# Side-chain replacements in a minibinder against RimI

The binder covers a surface of ribosomal protein S18 acetylase RimI made of helices and neighbouring loops, where nonpolar side chains lie among charged groups and exposed backbone. The binder is a helical miniprotein of 63 residues. All structures and outcomes here are computed predictions, and none comes from an experiment.

Target sequence: METPKIQVRSANLKDLPILLQYEQGVVTAERPFDPTIQKGPVNYYDLEALIQDEESCVAVAEVDGKVVASGFALVKKARHYLDHEDYAYFGFMYTDEAFRGQGLNALIIDFLKDWAYDKGLKEIRLTVYCDNIPAIKAYEKVGFKKHMVEMRLT

Starting binder sequence: GKYDLGLTKEDLAQFKAFLRRAHKEDGVTAEQAIYVVASAYGVTEEIAKDYLEENGVLDVFKQ

The predicted pose of the binder on its target:
């Protein structure tokens, strides 16, 4: 009986079609928290540009050679008065519905952390909708702490 | 319960209160709530649904 081969790697442009599908999965998960997202199709990211940019890492997880999960890290400028110049911003976390329950998101997070540390980035951030209690608690379990709250008046 | 995703009773109450508002105001459905939890924890929708039902969260959508 063969054991499934799980591998995490940087994305390439041949991954773009499946990554565009995963982007829609992220949008779908976020719509309940933000009714101001346009009702028609939307794209959050220029994924083609991010795959090609040295200041970003788009990661994919493969199971037996099939891409089944995604995430990214972006280098962002910190505010000029902080003790670090740059930080890593994580996002685009998605797992194909058929491959959930295998801890693929944790493997992607570990890959992205290694990428960020290799670039000398010690600060890692992400954003979560304040009402997305499940996601907030999932990230707190892996060591993230609440940092800033974005307020809106609509 | 059979599944433990690490949410306290207070966390579940807070999420349930949000879902009640979002359902009333924006038409958020039980299926969307299930999808949200499945996405957040990287678990199947069957597991997410069972978890939310076990903890009474989906009762919001029965009103």
């Amino acid at each position: 009986m063969e054991t499934p081969k799980i591998q995490v790697r940087s994305a390439n442009l041949k991954d773009l079609p499946i990554l565009l599908q995963y982007e829609q999965g992220v949008v779908t998960a976020e719509r309940p928290f933000d009714p101001t997202i346009q009702k028609g199709p939307v794209n959050y990211y220029d994924l083609e540009a991010l795959i090609q940019d040295e200041e970003s890492c788009v990661a994919v997880a493969e199971v037996d050679g099939k891409v089944v999960a995604s995430g990214f890290a972006l280098v962002k400028k910190a505010r000029h008065y902080l003790d670090h110049e740059d930080y890593a911003y994580f996002g685009f976390m998605y797992t194909d519905e058929a491959f959930r329950g295998q801890g693929l998101n944790a493997l992607i997070i570990d890959f992205l952390k290694d990428w960020a540390y290799d670039k000398g980035l010690k600060e890692i951030r992400l954003t979560v909708y304040c009402d997305n209690i499940p996601a907030i608690k999932a990230y707190e379990k892996v060591g993230f702490k609440k940092h800033m709250v974005e307020m809106r008046l609509t | 319960g059979k599944y433990d995703l690490g949410l306290t009773k207070e966390d579940l109450a807070q999420f349930k209160a949000f879902l009640r508002r979002a359902h009333k105001e924006d038409g958020v459905t039980a299926e969307q709530a299930i999808y949200v939890v499945a996405s957040a924890y990287g678990v199947t929708e069957e597991i997410a649904k069972d978890y939310l039902e076990e903890n009474g969260v989906l009762d919001v959508f029965k009103q």

Each trial makes replacements in the current lead, the best binder so far, and is compared with it.

Trial 1. Gln14Trp + Ala38Glu scores below the starting design, which remains the current lead. In helix 1, tryptophan keeps the glutamine's contact with target Ile133 and adds a hydrogen bond to target Asp131. In helix 2, glutamate forms a salt bridge with target Arg100, which alanine only grazes. These added contacts do not explain the decline, and neither replacement can be blamed alone.

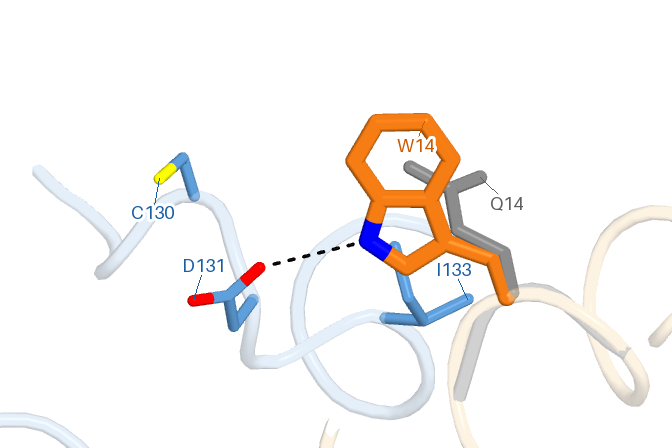
Gln14Trp, with the old side chain in gray, the new one in orange, and target Cys130, Asp131 and Ile133 in blue. Here and below, any dashes link polar atoms that lie close in one sampled model; a bond that most other predictions lack is treated as absent in the text.

Trial 2. Phe18Ile is predicted to be harmful and is dropped. The helix 1 phenylalanine lies against target Phe33 and Asp131, whereas isoleucine keeps Asp131 but trades Phe33 for Ile133. Losing the contact between two aromatic rings is a plausible cause.

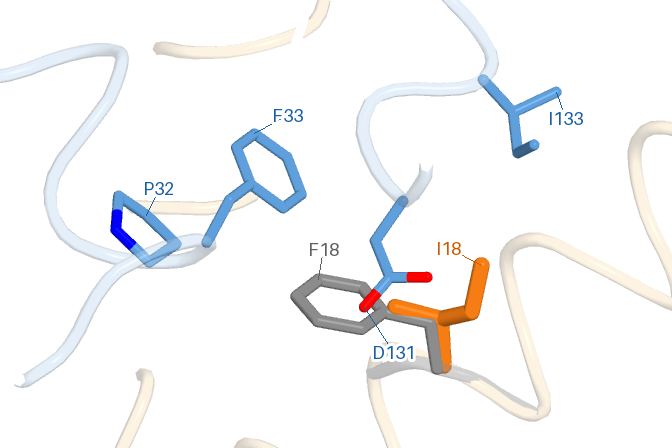
Phe18Ile with target Pro32, Phe33, Asp131 and Ile133.

Trial 3. Leu5Phe + Gly42Asn scores above the current lead, and both loop replacements are carried forward. Asparagine retains the glycine's backbone hydrogen bond with target Gly101, adds hydrogen bonds to target Thr95 and Asn105, and rests against target Arg100. Elsewhere, binder Val36 gains contact with target Pro32, and binder Tyr35 loses its hydrogen bond to target Tyr94. Position 5 has no lasting target contact in either form, so the amide's fit to this polar site is the likelier cause, though it is not tested alone.

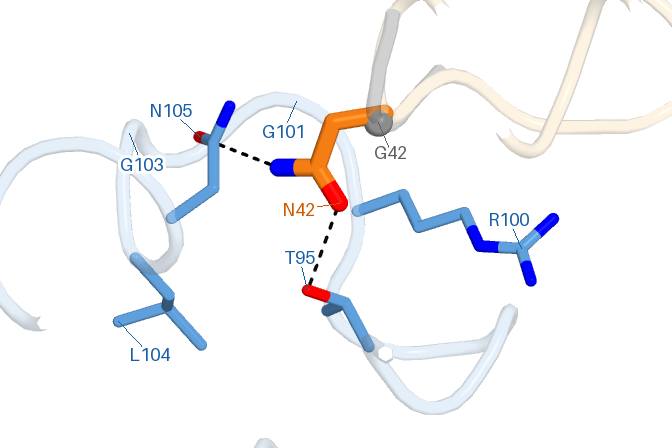
Gly42Asn with target Thr95, Arg100, Gly101 and Asn105.

Trial 4. Phe15Tyr + Val43Ala scores about level with the current lead and is not kept. The helix 1 tyrosine still meets target Ile133 and Pro134 but loses target Phe33. Loop position 43 bonds to target Arg100 through its own backbone, which may be why a smaller side chain serves equally well.

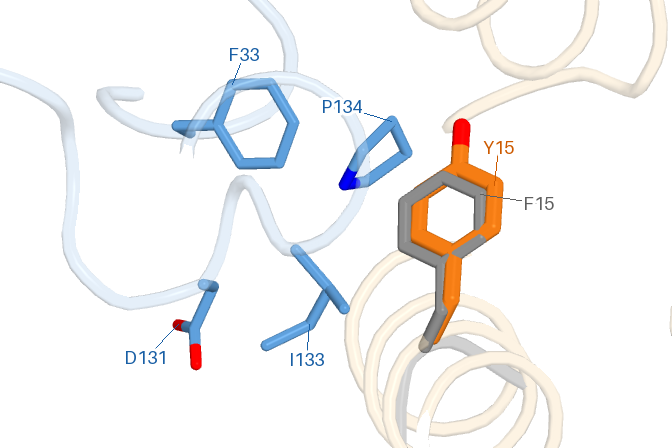
Phe15Tyr with target Phe33, Ile133 and Pro134.

Trial 5. Phe15Leu + Asp26Val scores far below the current lead and is discarded. Both positions are in helix 1. Leucine reaches only target Pro134, giving up Phe33 and Ile133, while valine keeps the aspartate's contact with target Pro35. Poorer coverage of the nonpolar patch by position 15 may be responsible, but removing the charge at position 26 could also contribute.

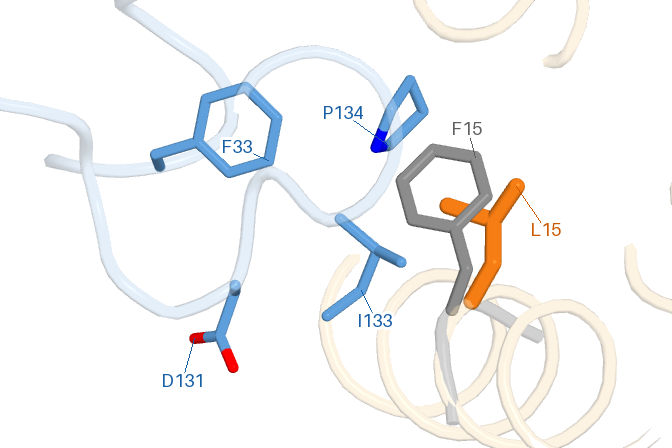
Phe15Leu with target Phe33, Ile133 and Pro134.

Trial 6. Ser39His is predicted to be helpful and joins the current lead. The helix 2 serine only brushes target Ala29 and Arg100. Histidine settles against target Ala29 and Tyr94 and forms a hydrogen bond to the backbone of target Met93. Its ring appears to fill space that serine leaves open, while offering a polar nitrogen to the target backbone.

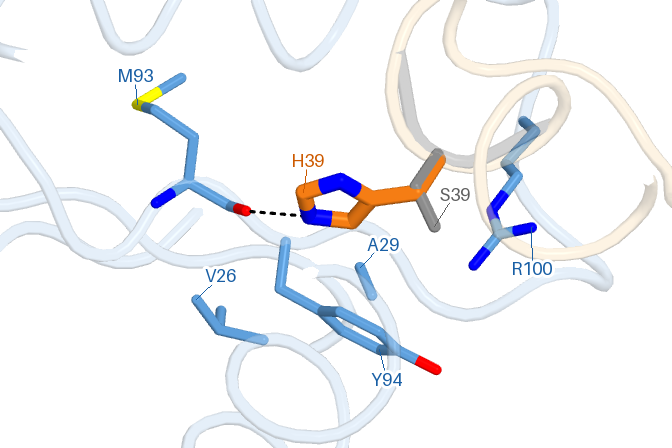
Ser39His with target Ala29, Met93, Tyr94 and Arg100.

Trial 7. Asn42Asp is predicted to be harmless but brings no gain, so asparagine stays. Aspartate preserves the backbone bond with target Gly101 and exchanges the hydrogen bonds to target Thr95 and Asn105 for bonds to the backbone of target Leu104 and Asn105. Binder Val43 also loses its bond to target Arg100. The site seems to accept either short polar side chain.

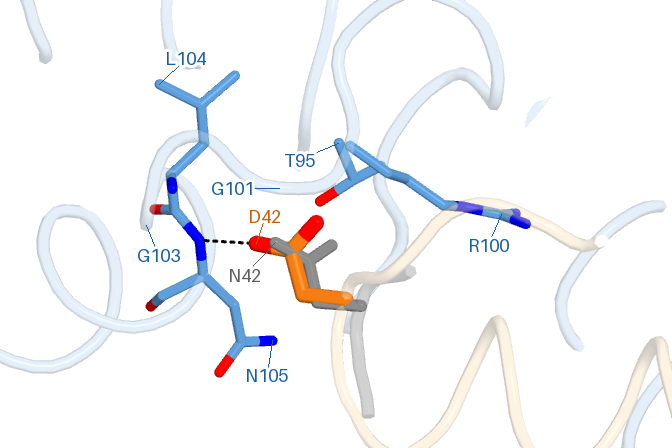
Asn42Asp with target Thr95, Gly101, Leu104 and Asn105.

Trial 8. With Ala22Leu, the design scores below the current lead, and alanine is retained. Leucine extends from helix 1 onto target Pro32, which alanine hardly reaches. However, binder Phe15, Asp26 and Val28 lose their contacts with target Phe33, Pro35 and Pro32, respectively. The extra bulk may push its neighbours off this stretch of the target.

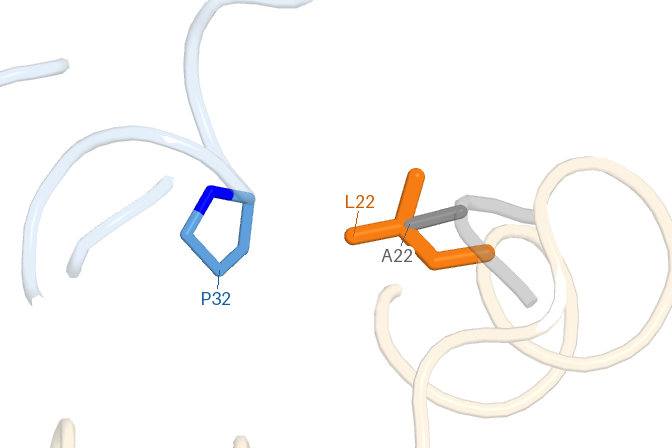
Ala22Leu with target Pro32.

Trial 9. Phe15Tyr, now on its own, scores about the same as the current lead and is not adopted. Like phenylalanine, tyrosine here covers target Phe33, Ile133 and Pro134. The shared ring probably does the work, with no evident benefit from the hydroxyl.

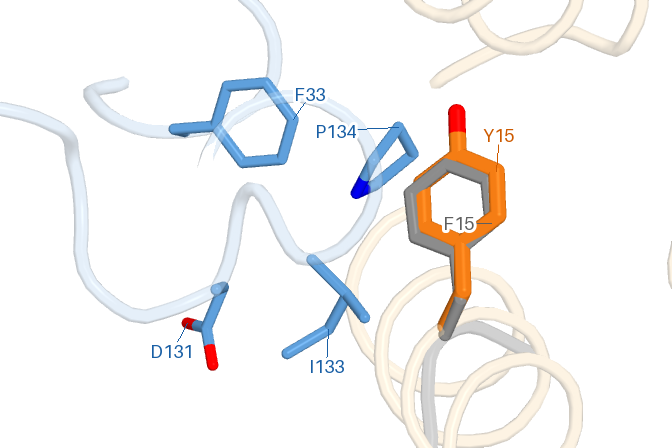
Phe15Tyr with target Phe33, Asp131, Ile133 and Pro134.

Trial 10. Thr44Ser + Glu46Gln is predicted to be harmless, and the current lead is unchanged. The loop threonine leans on target Glu97, which serine only skims. In helix 3, glutamine loses the glutamate's faint contact with the same residue. Either these contacts matter little or the two effects cancel.

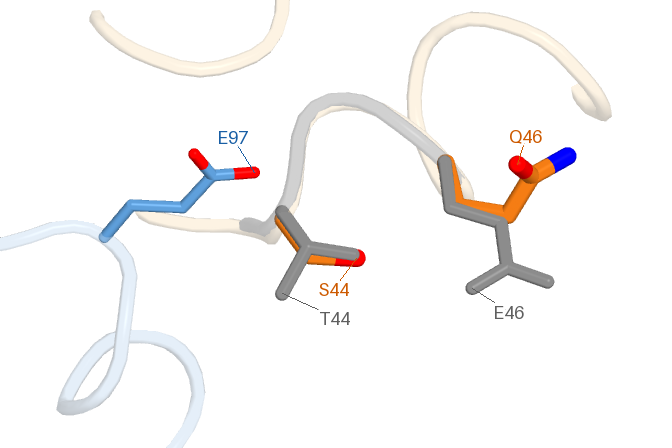
Thr44Ser + Glu46Gln with target Glu97.

Trial 11. Phe18Trp scores on a par with the current lead and is set aside. Tryptophan keeps target Phe33 and Asp131, reaches target Pro32 and adds a hydrogen bond to Asp131. Meanwhile, binder Arg21 loses its salt bridge with that aspartate, and binder Phe15 parts from target Phe33, possibly offsetting the gains. Together with trial 2, this suggests that position 18 prefers an aromatic ring.

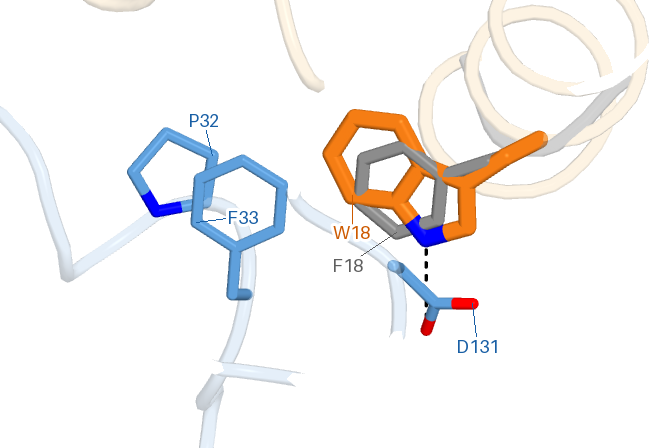
Phe18Trp with target Pro32, Phe33 and Asp131.

Trial 12. Asp4Arg + Asp11Glu makes no appreciable predicted difference, and neither is kept. Loop position 4 goes from a marginal contact with target Lys141 to a hydrogen bond made through the binder backbone. In helix 1, glutamate reproduces the aspartate's contact with target Ile133 and its salt bridge with target Lys137, so either acid appears to fit.

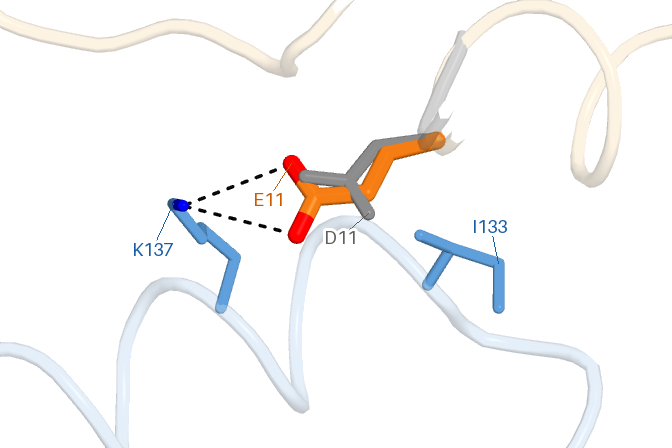
Asp11Glu with target Ile133 and Lys137.

Trial 13. Tyr41Leu scores above the current lead and is carried forward. The helix 2 tyrosine touches target Pro134 and Ala138 and forms a hydrogen bond to the Pro134 backbone. Leucine keeps only the nonpolar contact with Pro134, which binder Leu7 now also reaches. The contacts do not readily explain the gain, although a smaller side chain may let the binder sit more comfortably around the proline.

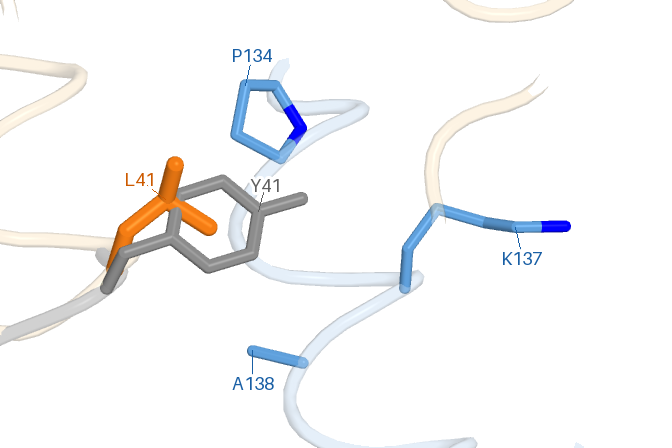
Tyr41Leu with target Pro134, Lys137 and Ala138.

Trial 14. Val36Ala + Leu41Met is predicted to be harmless, without displacing the current lead. In helix 2, alanine holds on to target Ala29 and Phe33 but loses the valine's contact with target Pro32. Methionine meets target Pro134 as leucine does, suggesting some latitude among nonpolar side chains at both positions.

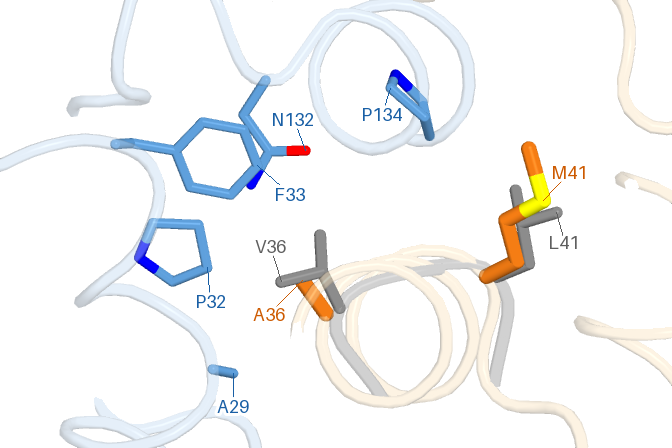
Val36Ala + Leu41Met with target Ala29, Pro32, Phe33 and Pro134.

Trial 15. Val36Leu scores level with the current lead, so valine stays. Both side chains lie against target Ala29, Pro32 and Phe33. With leucine, binder Tyr35 regains its hydrogen bond to target Tyr94 and binder Phe15 loses target Phe33, with no apparent net benefit.

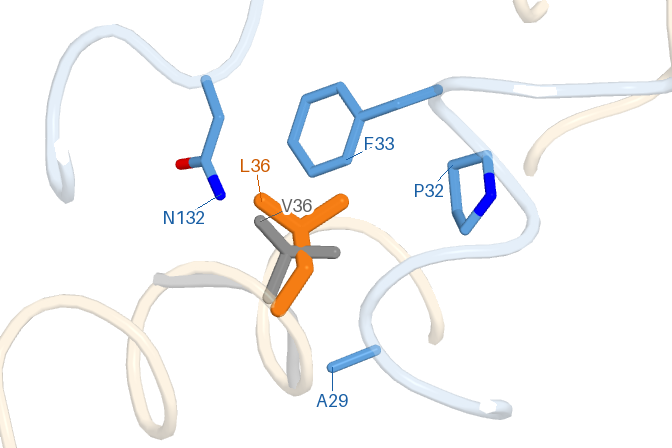
Val36Leu with target Ala29, Pro32 and Phe33.

Trial 16. Ala38Arg is predicted to be harmful and is not kept. Arginine forms a salt bridge with target Glu97 but brings a positive charge close to target Arg100, which alanine only grazes. Binder Asn42 loses contact with Arg100, and binder Tyr35 and Val36 lose packing against target Gly25 and Ala29, respectively. Repulsion or crowding may outweigh the salt bridge. Crowding would also fit the paired result with glutamate in trial 1.

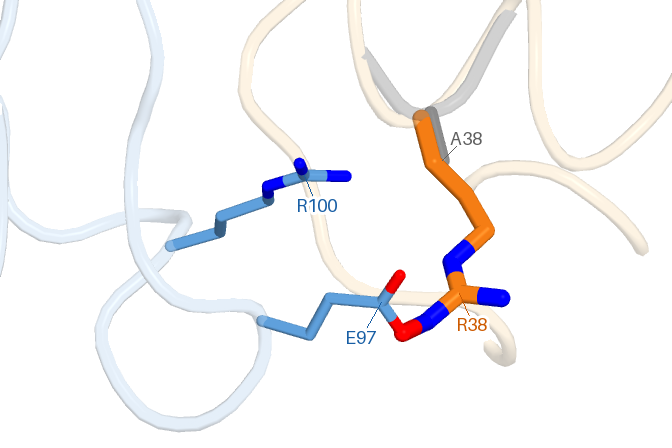
Ala38Arg with target Glu97 and Arg100.

The best design overall is the one from trial 13, carrying Leu5Phe + Ser39His + Tyr41Leu + Gly42Asn. It scores far above the starting design, and its interface is predicted with confidence.

Final binder sequence: GKYDFGLTKEDLAQFKAFLRRAHKEDGVTAEQAIYVVAHALNVTEEIAKDYLEENGVLDVFKQ

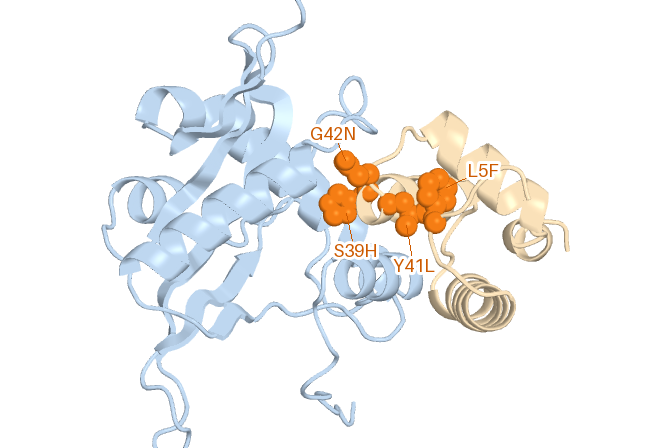
The final complex, with the target in pale blue, the binder in pale orange, and side chains that differ from the start as orange spheres.

Against RimI, the predictions favor nonpolar cover over target Ala29, Pro32, Phe33, Ile133 and Pro134. On the binder, that means aromatic rings at positions 15 and 18, a small or medium aliphatic side chain at 36, and leucine in preference to tyrosine at 41. Binder Tyr35 and Ala40 also sit in the interface but are untested.

Among polar groups, the predictions favor histidine at binder position 39, reaching the backbone of target Met93, and probably asparagine or aspartate at 42, beside target Gly101 and Asn105. Either acid at binder position 11 pairs with target Lys137. The changes to avoid are aliphatic replacement of the ring at binder position 18 and probably 15, extra bulk at 22, and arginine or possibly glutamate at 38, even though each can form a modelled salt bridge there.